# Interface review of a minibinder against an MTTase N-terminal domain

The target is the MTTase N-terminal domain of tRNA-2-methylthio-N(6)-dimethylallyladenosine synthase from Opitutus terrae: NRVHIKTYGCQMNERDSEAVAAMLRARGYRIVADENDCDILLLNTCSVRDAAEQKAIGKAGYLQQRKKKQPDFVLGILGCMAQNRGASLLDQLPDVDLIVGTQKFHQVPGYLDNLRA

The starting binder has 65 residues: QHWRVKRIIAASSAAVAERIFRYLARAVPIIRVRRDGDTESVELANGRLIVLDGDGVVTVYRRIQ

The predicted pose of the binder on its target:
Amino acid sequence: NRVHIKTYGCQMNERDSEAVAAMLRARGYRIVADENDCDILLLNTCSVRDAAEQKAIGKAGYLQQRKKKQPDFVLGILGCMAQNRGASLLDQLPDVDLIVGTQKFHQVPGYLDNLRA
Amino acid sequence: QHWRVKRIIAASSAAVAERIFRYLARAVPIIRVRRDGDTESVELANGRLIVLDGDGVVTVYRRIQ
């Protein structure tokens, strides 16, 4: 139940990440600062620039390999990158567990409950 | 039968959700298609069940033993 949220891009994404973190705390999740000490890692990215988006995709690709040593590790991508890339994102990141568009951020705690059940 | 949630894709629009649902359903041969109200589900030969609900959420389940 340890969650780390990594935020890419602008101040609005930081506000969204803070809102998600607050909802997760209210649901009993623990927000941790160290990405190496988490059970769940959420990448919040909604970039107006390809460079930030590619950085997030690269990070996600690297993080998928963590499942080899931590089988219960959950990797999620939040934000408009999921919406904008659609099916092609699934080809690039076949082991991502959760993809949530911005309009559904309030449901993230429930989605995480389902993934951990 | 027992199913475990493997992946959740919560798209912002119904059109995007349906496109993702169809993409996932074409990955391997289909065993069964079922429609129940606003929910459509496809059981695939690789032990996956893909469900698109009325809220535009696509859930991928994996069969457990």

The site centers on target strand Leu98 to Val100, with its flanking loops and nearby helices. The binder's first strand pairs with it, the following loop meets target Gln83 and Lys104, and the first helix lies over target Gly86 to Asp91.

Every structure and effect reported here comes from a computed prediction of the interface, not from measurement. Each step makes replacements in the template, the best binder so far.

Step 1. Val5Gln, Ala11Trp and Gly56Lys alter a strand residue resting on target Asn114 and Leu115, a loop residue whose backbone hydrogen-bonds to target Lys104, and a glycine grazing that lysine. The set is computed to be strongly unfavorable. No reliable bound arrangement emerges, so crowding by the larger side chains is only a guess.

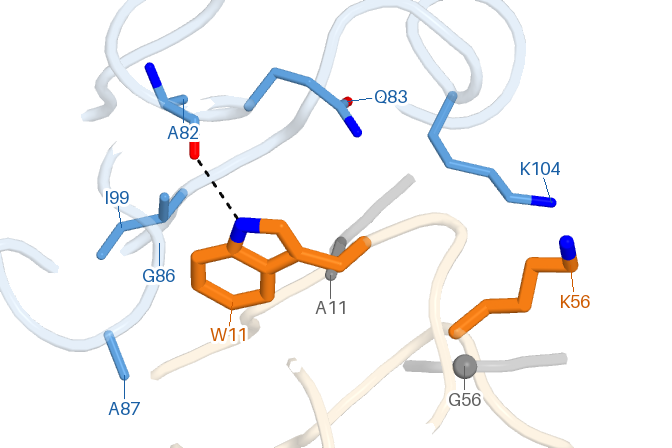
Ala11Trp and Gly56Lys near target Gln83 and Lys104, with old side chains gray, new ones orange and target residues blue. Only one of the repeated predictions is pictured each time, with dashes for its possible hydrogen bonds; the discussion ignores those that don't recur across predictions.

Step 2. Arg19Glu reverses the charge of a first-helix residue with no lasting target contact. By the model, the variant is slightly more likely to bind, and it becomes the template. Glu19 brushes target Gly86 and Ala87, whose backbone may suit a carboxylate near the start of a helix.

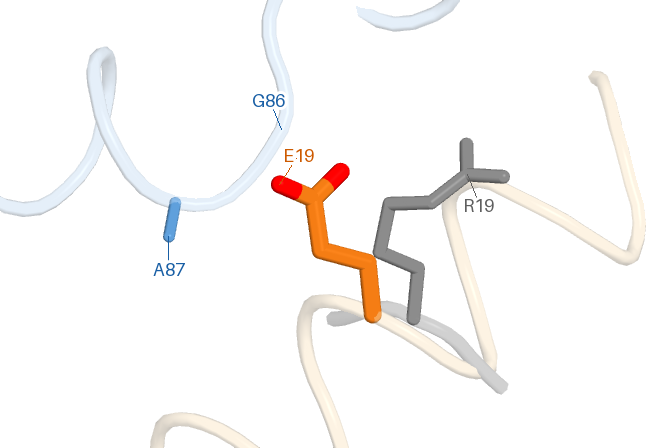
Arg19Glu beside target Gly86 and Ala87.

Step 3. Ala11Thr and Ser12Leu change the loop touching target Lys104 and Gln83, while Glu19Trp replaces the new glutamate. This variant is far less likely to bind, by the model, and cannot be placed with confidence. Bulk at position 12 or 19 may be responsible, but the effects are not separated.

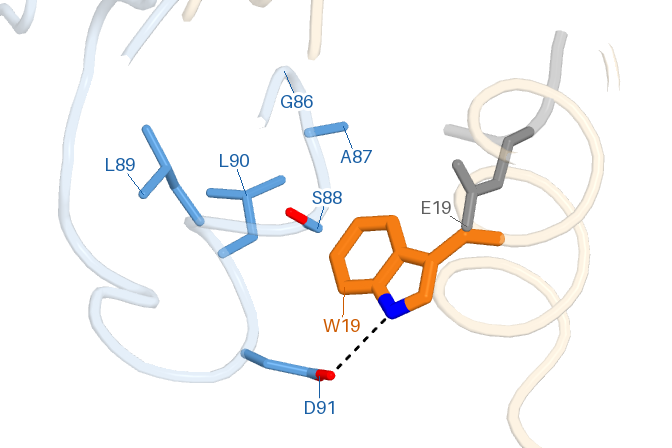
Glu19Trp beside target Gly86 to Asp91.

Step 4. Ser12Asp changes the loop residue against target Gln83, Glu19Arg replaces the glutamate near target Ala87, and Glu40Arg lies off the interface in strand 3. The combination is computed to be favorable and is carried forward. Asp12 nestles against target Gly101 and Gln103 and hydrogen-bonds to the backbone of target Thr102 and Gln103, while binder Ser13 bonds to target Gln83. Neither arginine holds a contact, so the likeliest cause is the carboxylate accepting bonds from backbone amides.

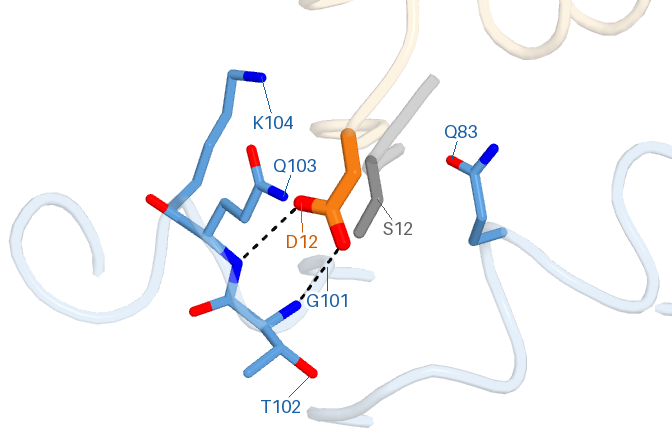
Ser12Asp with target Gln83 and Gly101 to Lys104.

Step 5. Ala10Trp alters a strand residue paired with target Ile99 and Gly101, Asp12Ala replaces the aspartate at the target loop, and Val16Thr changes a helix residue on target Gln83. Together they are computed to be highly unfavorable. Trp10 reaches target Gln83 and Gln103 but loses the Gly101 backbone bond, and Ala12 and Thr16 make only glancing contacts. Weakened pairing and the missing carboxylate may both contribute.

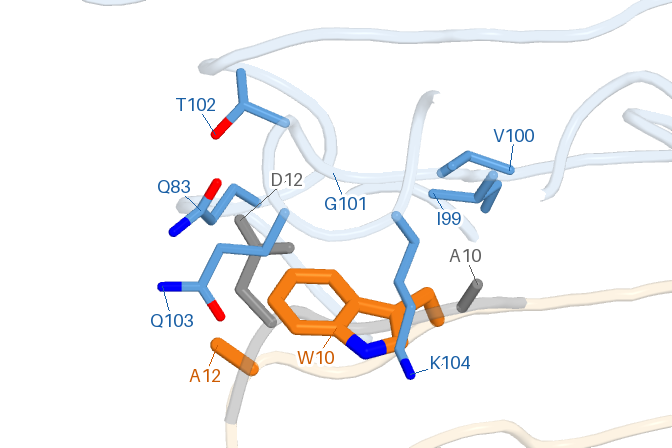
Ala10Trp and Asp12Ala with target Gln83 and Ile99 to Lys104.

Step 6. Asp55Asn neutralizes a loop residue whose backbone bonds to target Lys104. The replacement is computed to be about neutral, and the template stays. Asn55 keeps the bond, which presumably needs no side-chain charge.

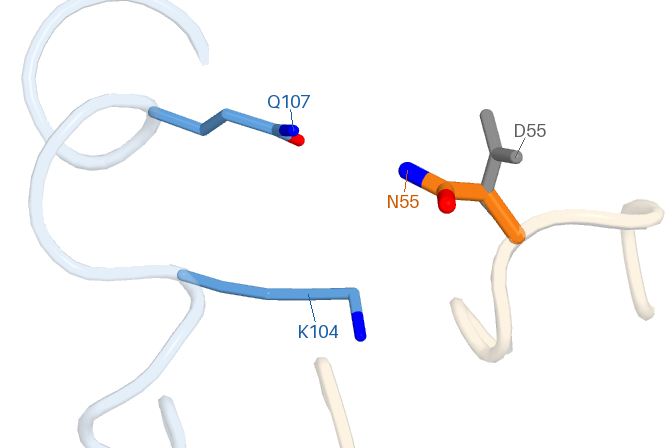
Asp55Asn near target Lys104 and Gln107.

Step 7. Lys6Val changes a strand residue skimming target Asp97 and Leu115, Ala11Val enlarges the loop residue bonded to target Lys104, and Arg19Glu again replaces an unengaged arginine. The result is slightly more likely to bind, by the model, and becomes the template. Val11 keeps its backbone bond and reaches target Ala82, while Glu19 bonds to the backbone of target Ala87. Binder Ala10 and Ser13 lose contacts, perhaps offsetting part of the gain. Only Arg19Glu has support as a single replacement.

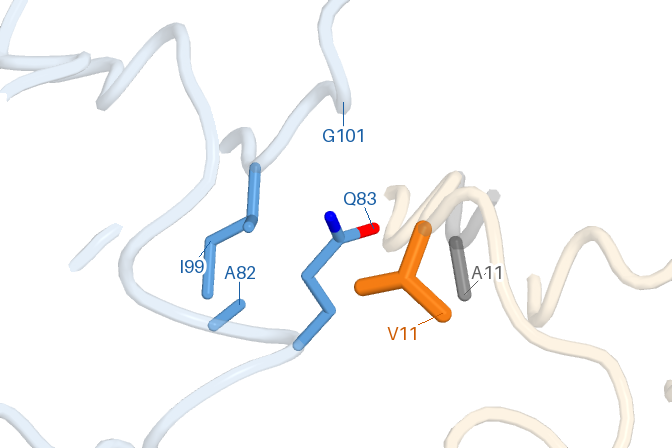
Ala11Val with target Ala82, Gln83, Ile99 and Gly101.

Step 8. Val5Pro and Val16Thr replace the valines on target Asn114 and Leu115 and on target Gln83, respectively, and Val58Ile changes a noncontacting residue in strand 5. By the model, binding is about as likely as before, so the template holds. Pro5 retains only target Asn114, and Thr16 adds a hydrogen bond to target Gln83. Bonds lost at binder positions 12, 19 and 55 may cancel that addition.

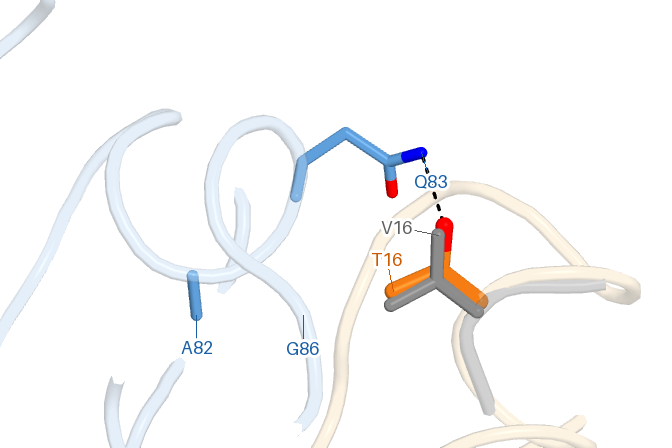
Val16Thr with target Ala82, Gln83 and Gly86.

Step 9. Val5Pro and Val16Thr recur, now with Asp55Asn in the loop bonded to target Lys104. The computed effect is again roughly neutral, and nothing is kept. Pro5 and Thr16 repeat their contacts and Asn55 preserves the backbone bond, suggesting some latitude at all three positions.

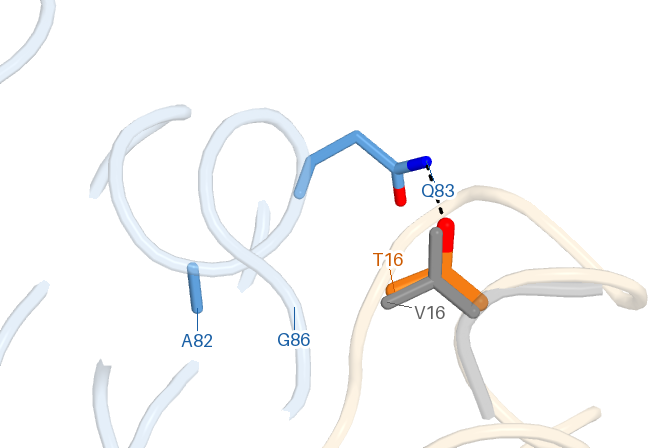
Val16Thr beside target Gln83, with Ala82 and Gly86 also drawn.

Step 10. Val6Lys changes a light contact with target Asp97 and Leu115, Glu19Arg replaces the partner of target Ala87, and Tyr61Arg lies off the interface in strand 5. The variant is about equally likely to bind, by the model, and is not adopted. Lys6 touches as lightly as valine, neither arginine engages the target, and binder Val5 and Val11 lose packing. Any advantage of Glu19 thus seems small.

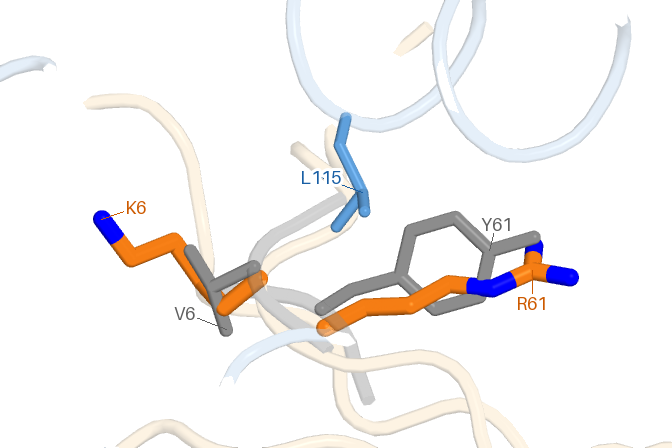
Val6Lys and Tyr61Arg with target Leu115.

Step 11. Arg7Ile replaces a strand side chain bonded to the backbone of target Pro94 and Val96. It comes with Ala10Asn, facing target Tyr111, and Val16Asp, facing target Gln83. The trio is computed to be strongly unfavorable. Ile7 loses the arginine's bonds and Asp16 only grazes target Gln83, although Asn10 stays paired and bonds to target Lys104 and Tyr111. The losses, or the cost of burying polar groups, may outweigh those new bonds.

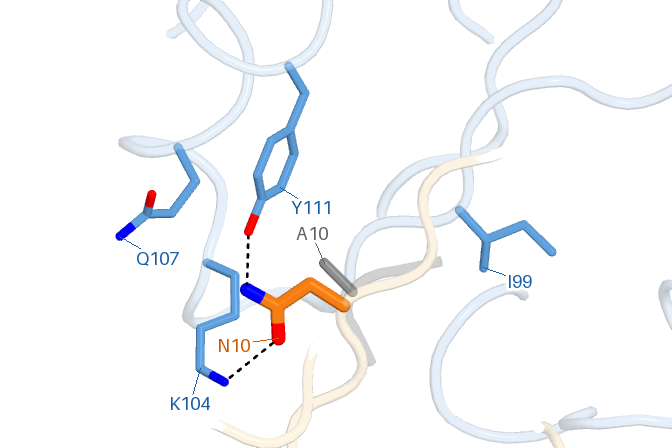
Ala10Asn among target Ile99, Lys104, Gln107 and Tyr111.

Step 12. Val6Glu sits at the fringe of target Asp97 and Leu115, while Leu44Lys and Ile50Val alter noncontacting residues in strands 3 and 4. The set is computed to make little difference, leaving the template in place. Glu6 remains peripheral and the others stay clear of the target, which probably explains the tolerance.

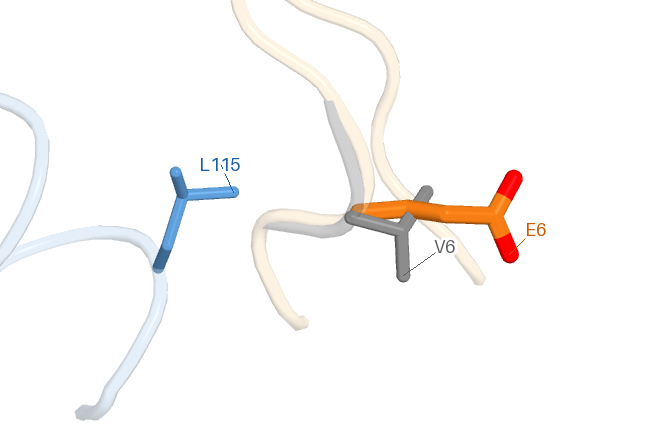
Val6Glu near target Leu115.

Step 13. Asp12Leu alone replaces the loop residue hydrogen-bonded to target Gln83, Thr102 and Gln103. By the model, the variant is much less likely to bind. Leu12 keeps the backbone bond to target Gln83 and rests on Gln103, but the bonds to that target loop vanish, and binder Val11 loses target Ala82 and Lys104. This isolates position 12 and suggests that a compact hydrogen-bond acceptor matters there, consistent with steps 3 to 5.

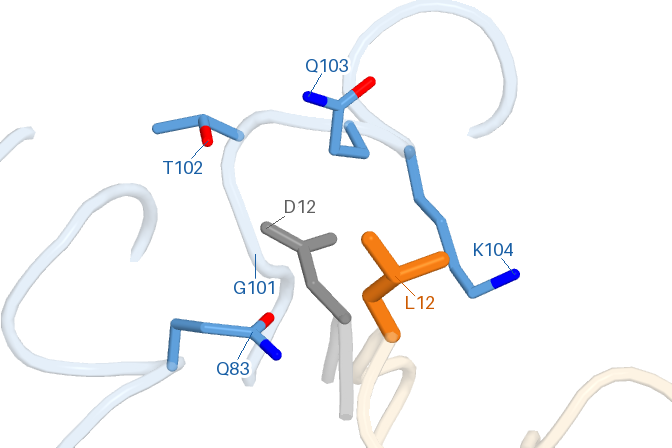
Asp12Leu with target Gln83 and Gly101 to Lys104.

Step 14. His2Asn changes a noncontacting strand residue, Val5Pro the contact with target Asn114 and Leu115, and Asp55Glu the loop bonded to target Lys104. The computed outcome is essentially unchanged, and the template stands. Pro5 again keeps only target Asn114, and Glu55 retains the backbone bond, apparently regardless of side-chain length.

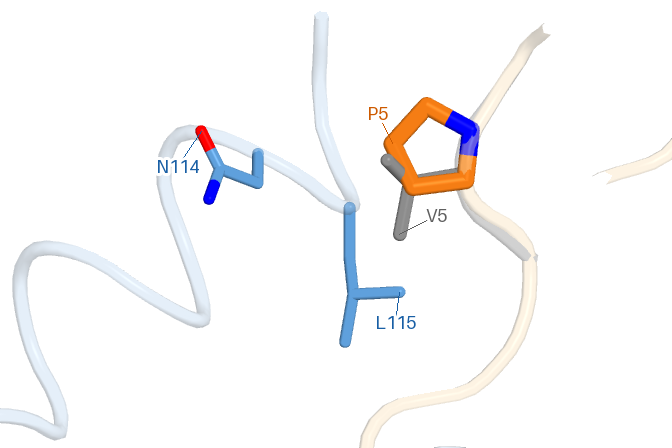
Val5Pro beside target Asn114 and Leu115.

The best design is the template from step 7, carrying Lys6Val, Ala11Val, Ser12Asp, Arg19Glu and Glu40Arg. By the model, it is far more likely to bind than the start, and its interface is predicted with confidence.

Its sequence is: QHWRVVRIIAVDSAAVAEEIFRYLARAVPIIRVRRDGDTRSVELANGRLIVLDGDGVVTVYRRIQ

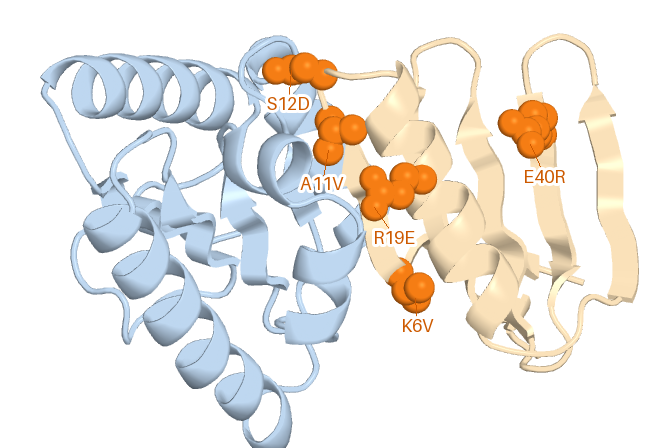
The final complex, with the target pale blue, the binder pale orange and side chains that differ from the start as orange spheres.

The predictions favor a binder that pairs Ile8 and Ala10 with the backbone of target Asp97, Ile99 and Gly101, then presents Asp12 to target Thr102 and Gln103. That aspartate is the best-supported side-chain preference. Arg7, a small residue at 10, alanine or valine at 11, and valine or threonine at 16 also appear suitable, though the evidence comes from combined replacements. Glu19 offers a slight predicted benefit. Binder Ile9, Ile20, Tyr23 and Leu24 form a hydrophobic cover over target Leu90, with no alternatives tested.

Binder position 5 tolerates proline, and positions 6 and 55 accept changes of charge. The predictions argue most directly against leucine at 12 and, less certainly, against tryptophan at 10, 11 or 19, aspartate at 16, and giving up Arg7.